# Design review: a minibinder against a DUF1456 family protein

The target is a DUF1456 family protein, and the sequence used here may be a single domain of it.

Target sequence: MTNNEILRRIQHSLNLKNSQIIKAFEQADFAVAPNQVNDWLKADSDKSVSKMKDKELALFLNGFINLKRGKKDGEQPKPEQKLTNNMIFMKLRIALNMKAEDVLDVLEVVGISLSKYEIGAYFRKPNNKNYKACEDQMLCDFLNGVQFTNRPDSEEFIA

The binder is a minibinder of 82 residues.

Starting design: LEEEIARMSPKEQAAFLSIMYRDLRASAKGPTPEVEERASFLVRQIVKLIFALRASGEDPELLKEVIELYIEYREWRKALRQ

Co-folded model of the target and the binder:
Amino acid sequence: MTNNEILRRIQHSLNLKNSQIIKAFEQADFAVAPNQVNDWLKADSDKSVSKMKDKELALFLNGFINLKRGKKDGEQPKPEQKLTNNMIFMKLRIALNMKAEDVLDVLEVVGISLSKYEIGAYFRKPNNKNYKACEDQMLCDFLNGVQFTNRPDSEEFIA
Amino acid sequence: LEEEIARMSPKEQAAFLSIMYRDLRASAKGPTPEVEERASFLVRQIVKLIFALRASGEDPELLKEVIELYIEYREWRKALRQ
Repeated sequence: MTNNEILRRIQHSLNLKNSQIIKAFEQADFAVAPNQVNDWLKADSDKSVSKMKDKELALFLNGFINLKRGKKDGEQPKPEQKLTNNMIFMKLRIALNMKAEDVLDVLEVVGISLSKYEIGAYFRKPNNKNYKACEDQMLCDFLNGVQFTNRPDSEEFIA
Repeated sequence: LEEEIARMSPKEQAAFLSIMYRDLRASAKGPTPEVEERASFLVRQIVKLIFALRASGEDPELLKEVIELYIEYREWRKALRQ
């Protein structure tokens, strides 16, 4: 999955306006033009799409955490140069203020039953023996579950 | 049980899931493993019914009813864990 597709899925699942995406970047001390956001949100098949770098998606997610949770004074977290689905999953969990039970409830809605121990494996450090890599499908399922939980009358999920 | 529910009409499923919810809510004293398992099964069936009703588009009033059941279930489950 490309970073552009991940951003489109986040926007759709959370019903974000483009202005909220711009605001999230501002909360990470990074200015983006509206045209840049539009170019990132284009379909991957669109020849005018701007390829979103890992660092740019990380900046958005860090700013989105600040937008949702409040921005602390002082030095902001450095954006990751390499962004894994586990990192994306963690940043989304933090931004949405989700306890383990909240994550489990979201996954339950899309037919995924995990124990509290099993879900914890996705949030361990990569060098931990209990670490589990987050596949693209898990991230998609999580976002679909978040969408349904917050907007059960919403008409569309992304497959 | 899941196979039996799947054979029901949408109206029958909605009525059955409403009864399951009320029975679970009335008997549950806390978030025990048994209660959590029954609640998990219930929400999966409610959500399946919502998607089926949305896809068919044939009964918008029943769809509204089942969405309301889901919202009530969600608030109940949160309160149960507090």

The structures and the effects on binding all come from prediction, so they are presumably reasonable estimates, but none is a measurement.

The site on the target has three parts. An acidic helix presents D105 and E108, a hydrophobic patch centers on V109 and F148, and just beyond T149 a helix gives way to a loop, where P152, D153 and S154 offer their backbone for hydrogen bonding.

The starting binder meets this surface with its third and fourth helices. On helix 3, S40 and V43 face the acidic helix, V47, I50 and F51 cover the patch, and R54 reaches the loop. On helix 4, I67, Y70, I71 and R74 gather around the target's T149 and P152, while R81 pairs with its D105. Every mutation is in the binder, and each candidate is built on and compared with the working design, meaning the best one so far.

## The loop from P152 to S154

Candidate 1 combines R54L on helix 3 with I67L on helix 4, and with these introduced, the predicted affinity falls sharply. In the starting design, R54 hydrogen bonds to the backbone of the target's P152, D153 and S154, while I67 rests against P152 and D153. The variant cannot be placed reliably on the target. Leucine's side chain cannot donate hydrogen bonds, which is a plausible cause, but I67L may contribute too.

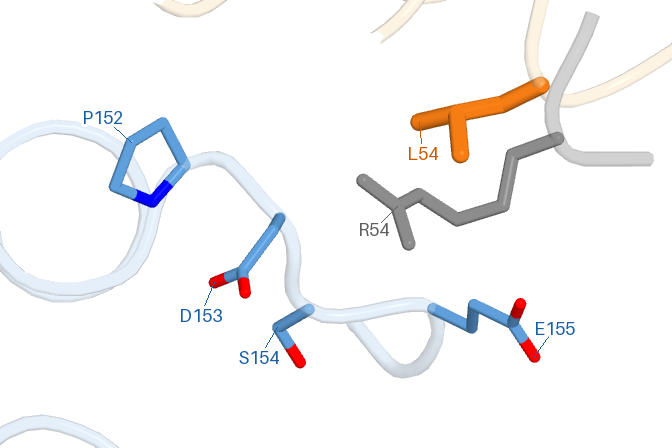
R54L, with the old side chain in gray, the new one in orange and target residues P152, D153, S154 and E155 in blue. Throughout, dashed lines are the polar contacts of just the one model drawn; the text counts only contacts that most of the models share.

Candidate 2, R54K, is predicted to be a strongly affinity-enhancing change. Lysine keeps the hydrogen bonds to the backbone of the target's P152 and S154 and gives up arginine's contacts with D153. The contacts alone do not explain the gain, though a compact ammonium group may fit this loop better than a broad guanidinium. R54K enters the working design.

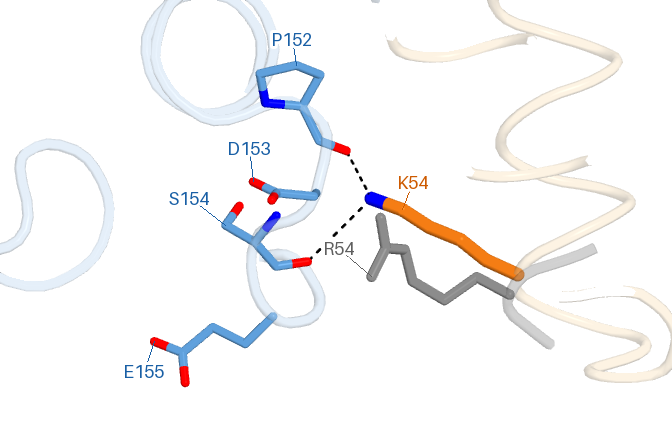
R54K beside target residues P152, D153, S154 and E155.

Candidate 3, K54R with R74G, is computed to underperform the working design by a wide margin. The binder's K54 holds the loop backbone, and R74 on helix 4 hydrogen bonds to the backbone of the target's T149. No dependable complex emerges after the change. Arginine is already the poorer choice at position 54, and glycine may add to the cost by removing a donor and loosening the helix.

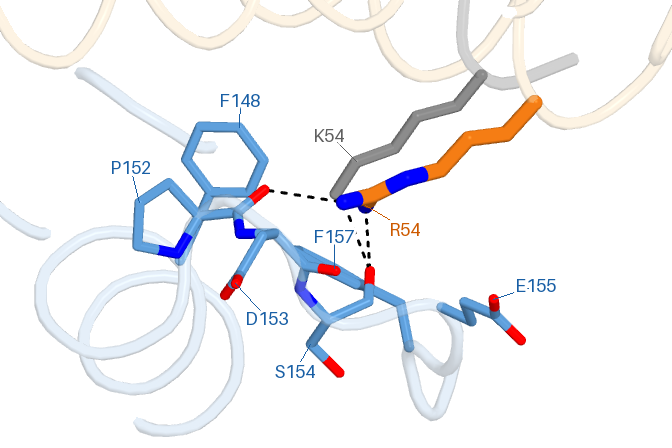
K54R with target residues F148, P152 to E155 and F157.

## The acidic helix and the hydrophobic patch

After R44K and R81M, candidate 4 is expected to bind much more loosely. In the working design, R44 on helix 3 forms a salt bridge with the target's E108, and R81 on helix 4 forms one with D105 while lying against E101. The variant's binding mode is uncertain. Methionine removes a positive charge and lysine has less reach than arginine, so either could weaken the pairing with the acidic helix.

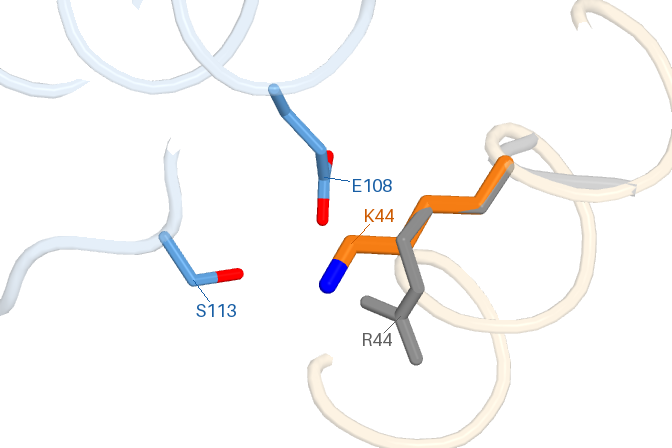
R44K near target residues E108 and S113, with the variant laid onto the earlier design's pose.

If I50F and R81H are made, as in candidate 5, the binder is predicted to bind far worse. I50 on helix 3 touches the target's F148, and R81 pairs with its D105, but the replacements cannot be located with confidence. Phenylalanine may crowd the patch, and the shorter, mostly neutral histidine is a poor substitute in a salt bridge. The two effects cannot be separated.

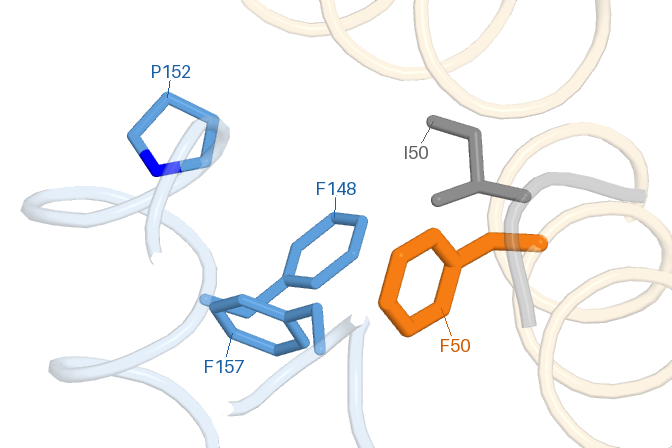
I50F beside target residues F148, P152 and F157.

With S40N and Y70L, candidate 6 appears in the prediction to bind much less tightly. S40 on helix 3 hydrogen bonds to the target's E108, and Y70 on helix 4 spans its V109, F148, T149 and P152. The variant has no convincing docked arrangement. Leucine probably cannot bridge patch and loop as the aromatic ring does, although the asparagine may share the blame.

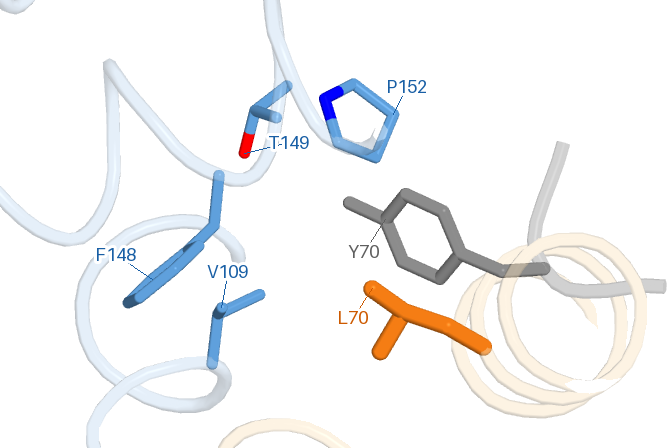
Y70L among target residues V109, F148, T149 and P152.

With V47A introduced in candidate 7, the computed affinity rises. At this helix 3 position, alanine touches the target's V109 and F148 just as valine does, and the binder's R44 now also lies against E108. Removing a beta-branched side chain may stabilize the helix or let it settle more comfortably on the patch. V47A is carried forward alongside R54K.

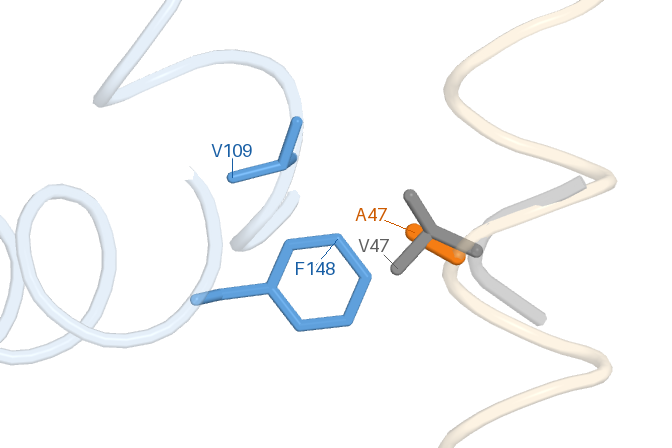
V47A facing target residues V109 and F148.

## The face of helix 3

Candidate 8, K54R alone, is modelled as a strongly affinity-reducing change. Arginine hydrogen bonds to the backbone of the target's P152 and S154 just as lysine does, so the contacts offer no explanation. The result does agree with candidate 2, as lysine is preferred whether binder position 47 holds valine or alanine.

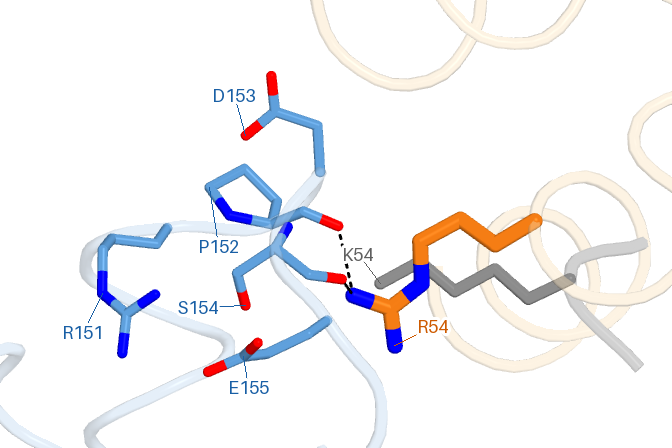
K54R beside target residues R151 to E155.

Candidate 9, V43K, is predicted to fall far short of the working design. V43 lies against the target's E108, and with lysine there the binder finds no well-defined position. A positive charge near a glutamate looks attractive, but this spot may need a compact nonpolar group against the glutamate's carbon chain.

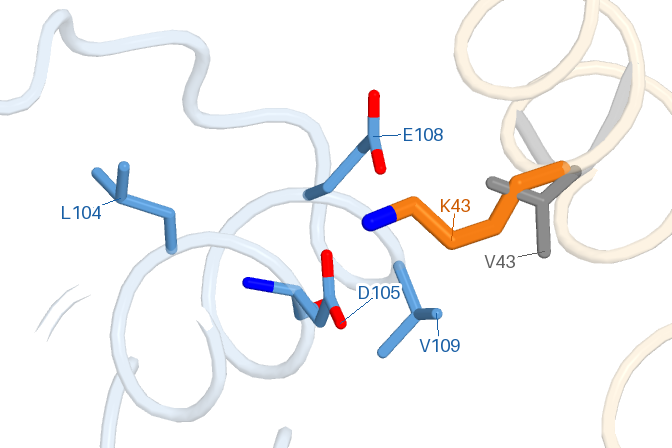
V43K laid onto the earlier design's pose, near target residues L104, D105, E108 and V109.

After K54F, candidate 10 is expected to bind far more loosely. Lysine donates hydrogen bonds to the backbone of the target's P152 and S154, whereas the variant yields no trustworthy complex. A phenyl ring has neither a donor nor a charge, which probably makes it a poor partner for this polar loop.

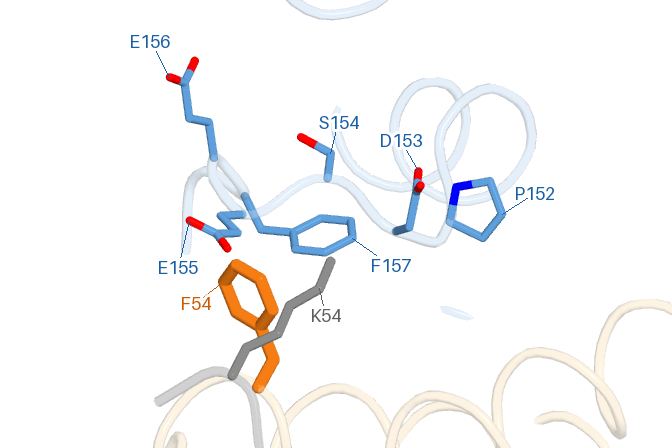
K54F alongside target residues P152 to F157.

If S40R and A47F are made together, as in candidate 11, the binder is predicted to bind far better. R40 trades serine's hydrogen bond to the target's E108 for a salt bridge with D105 and packing against L104 and E108. F47 keeps alanine's contacts with V109 and F148 and extends to P152.

The surrounding interface shifts as well. The binder's R44 gains a hydrogen bond to S113, and its Y70 gains one to the T149 backbone. Its I50 and Y70 leave F148, its F51 leaves F157, and its E36 comes close to the like-charged D105. Better charge pairing and a ring linking patch to loop plausibly outweigh these costs, but neither mutation can be credited alone. Both join K54 in the working design.

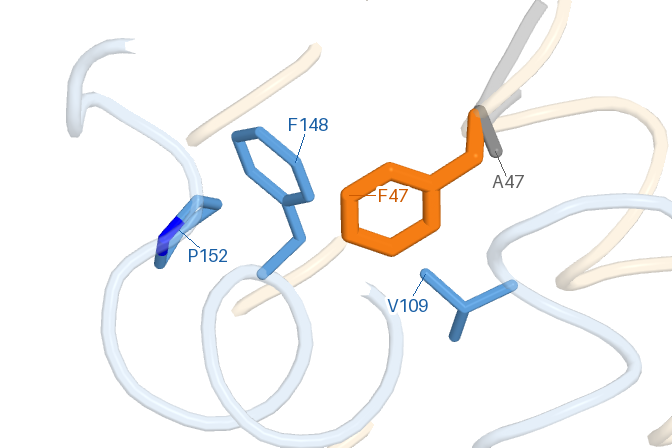
A47F with target residues V109, F148 and P152.

## Where the patch meets the loop

With K54Y, candidate 12 appears to bind much less tightly in the modelling. K54 now rests against the target's D153 as well as bonding to the P152 and S154 backbone. The tyrosine variant cannot be docked with confidence, which suggests that a hydroxyl on a rigid ring does not replace a flexible, charged donor.

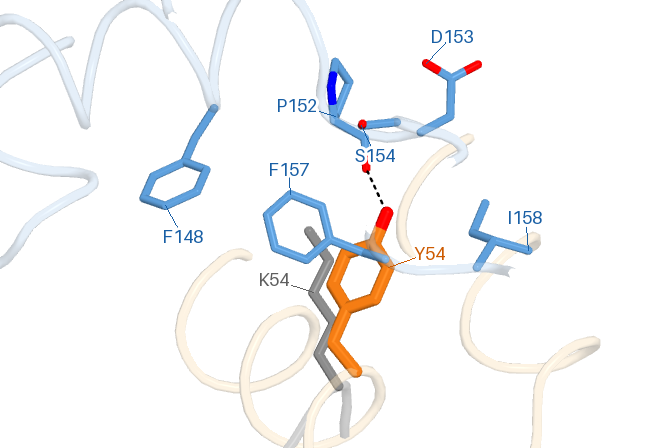
K54Y near target residues F148, P152 to S154, F157 and I158.

With F47D and I50F introduced in candidate 13, the predicted affinity drops steeply. F47 covers the target's V109, F148 and P152, while I50 only grazes P152. Where the variant would sit is unclear. Burying aspartate against a nonpolar patch on an acidic surface is likely to be costly, and the larger residue at position 50 may add strain.

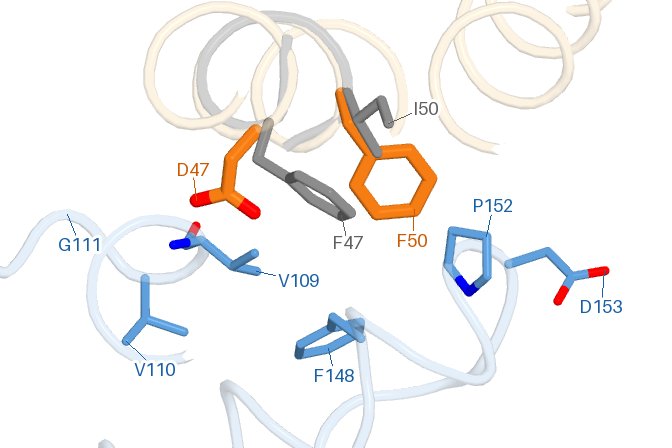
F47D and I50F laid onto the earlier design's pose, with target residues V109 to G111, F148, P152 and D153.

Candidate 14, F47V with R74F, is computed to reduce affinity greatly. In the working design, F47 joins patch and loop, and R74 hydrogen bonds to the backbone of the target's T149 and N150. The new contacts cannot be established. Valine presumably covers less surface, and phenylalanine cannot donate to the backbone at the end of the target helix.

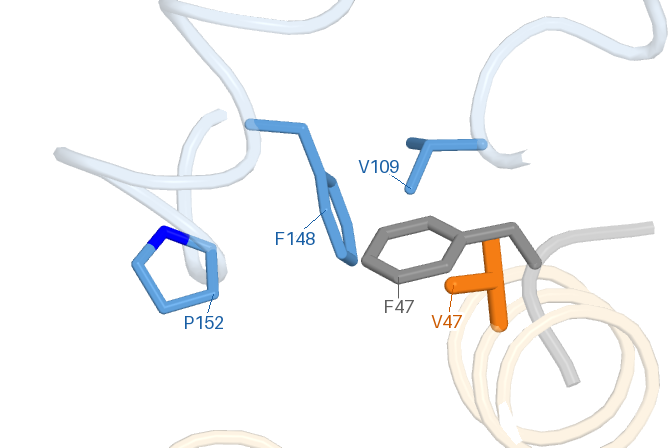
F47V facing target residues V109, F148 and P152.

Candidate 15, K54N, is predicted to underperform the working design badly. Asparagine loses lysine's hold on the target's P152, D153 and S154 and only brushes E155 and F157. The binder's F47 also loses P152, and its R74 loses the bond to N150. A short, neutral donor seems unable to hold the loop where these neighbors can use it.

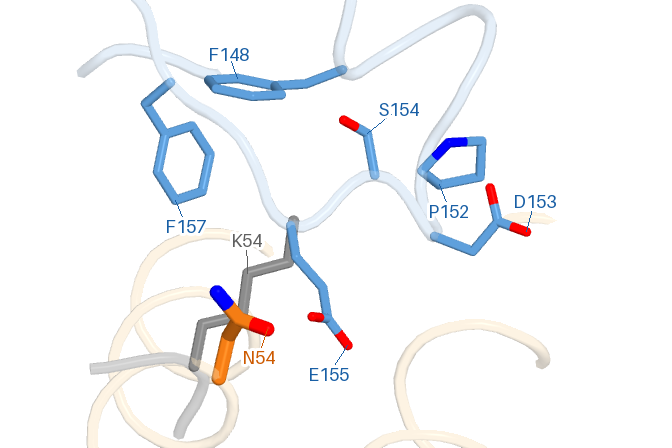
K54N with target residues F148, P152 to E155 and F157.

## Across the site, from D105 to P152

After R40Y and Y70T, candidate 16 is expected to bind much more loosely. R40 pairs with the target's D105 and lies along L104 and E108, while Y70 bonds to the T149 backbone and touches T149 and P152. No reliable placement is found for the variant. Tyrosine cannot form the salt bridge and threonine lacks the ring's reach, so either mutation could be responsible.

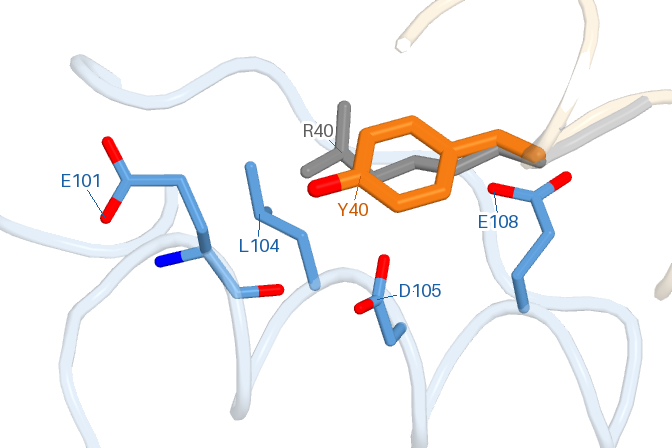
R40Y laid onto the earlier design's pose, beside target residues E101, L104, D105 and E108.

If R44S and F47I are made, as in candidate 17, the modelled binding is far worse. R44 forms a salt bridge with the target's E108, touches G111 and hydrogen bonds to S113, whereas serine makes no lasting contact. Isoleucine keeps V109 and F148 but misses P152. The binder's R40 also loses L104 and D105. Its I50 and Y70 return to F148, its F51 returns to F157 and its E36 moves away from D105, but this return toward the earlier arrangement apparently does not compensate.

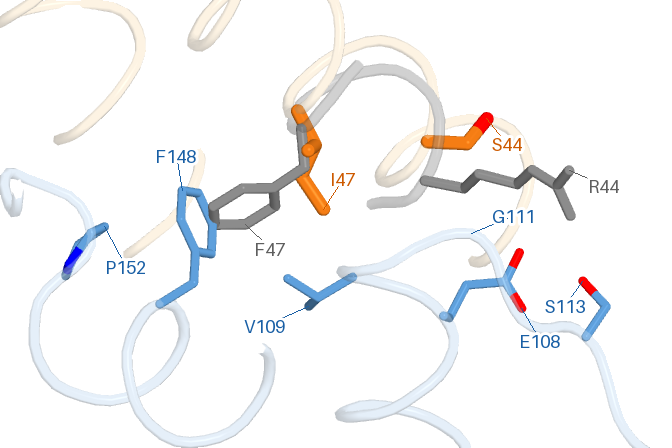
F47I and R44S with target residues E108, V109, G111, S113, F148 and P152.

With F47V and Y70H, candidate 18 is predicted to bind far less tightly. F47 and Y70 both touch the target's P152, with F47 also on the patch and Y70 bonded to T149. The variant's position on the target is unresolved. Shortening both side chains may leave the proline poorly covered, though the share of each is unknown.

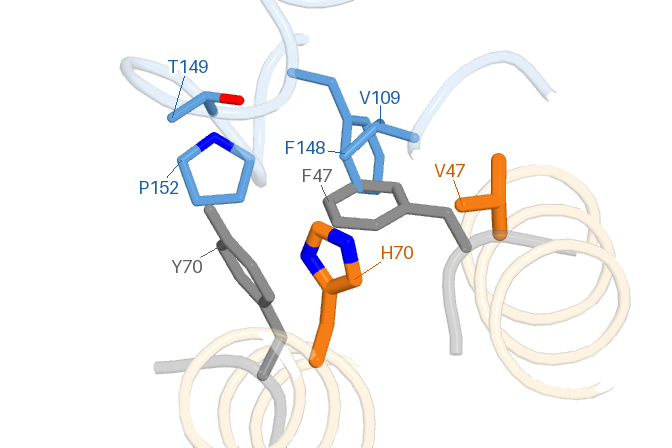
F47V and Y70H around target residues V109, F148, T149 and P152.

## The whole interface

The best design overall is candidate 11, which differs from the start by S40R, V47F and R54K. It is predicted to bind far better than the starting design, and its interface is modelled with confidence.

Final design: LEEEIARMSPKEQAAFLSIMYRDLRASAKGPTPEVEERARFLVRQIFKLIFALKASGEDPELLKEVIELYIEYREWRKALRQ

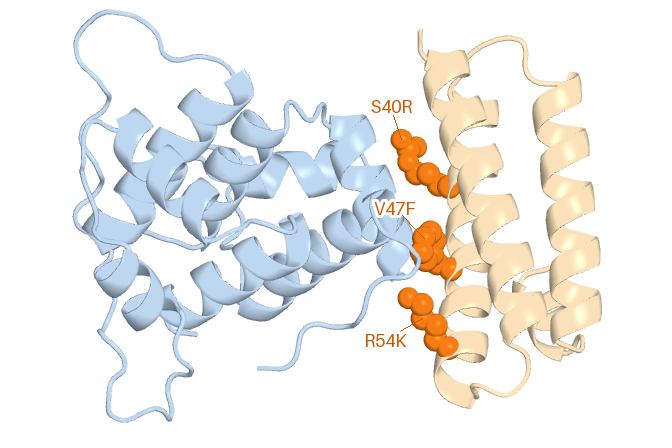
The final complex, with the target in pale blue, the binder in pale orange and the side chains that differ from the start as orange spheres.

At the target's loop, the predictions favor lysine at binder position 54, donating to the P152 and S154 backbone. This is the best-supported preference, since arginine, asparagine, phenylalanine and tyrosine each do far worse as single mutations. Nearby, they favor a hydrogen-bonding aromatic ring at position 70 and a long donor such as arginine at 74, although that evidence comes only from paired mutations.

On the hydrophobic patch, the favored design has phenylalanine at binder position 47, reaching the target's V109, F148 and P152, with the binder's F51 and I67 adding nonpolar contact. Size alone is not the rule, because alanine beats valine at 47 and the gain with phenylalanine is seen only together with S40R. Along the acidic helix, the favored design sets arginines at binder positions 40, 44, 77 and 81 against the target's D102, D105 and E108, and keeps a compact valine at 43.

The predictions argue against lysine at 43 and against every replacement tried for K54. They also disfavor combinations that put an acid on the patch, enlarge I50, shrink the rings at 47 and 70, or remove interface arginines.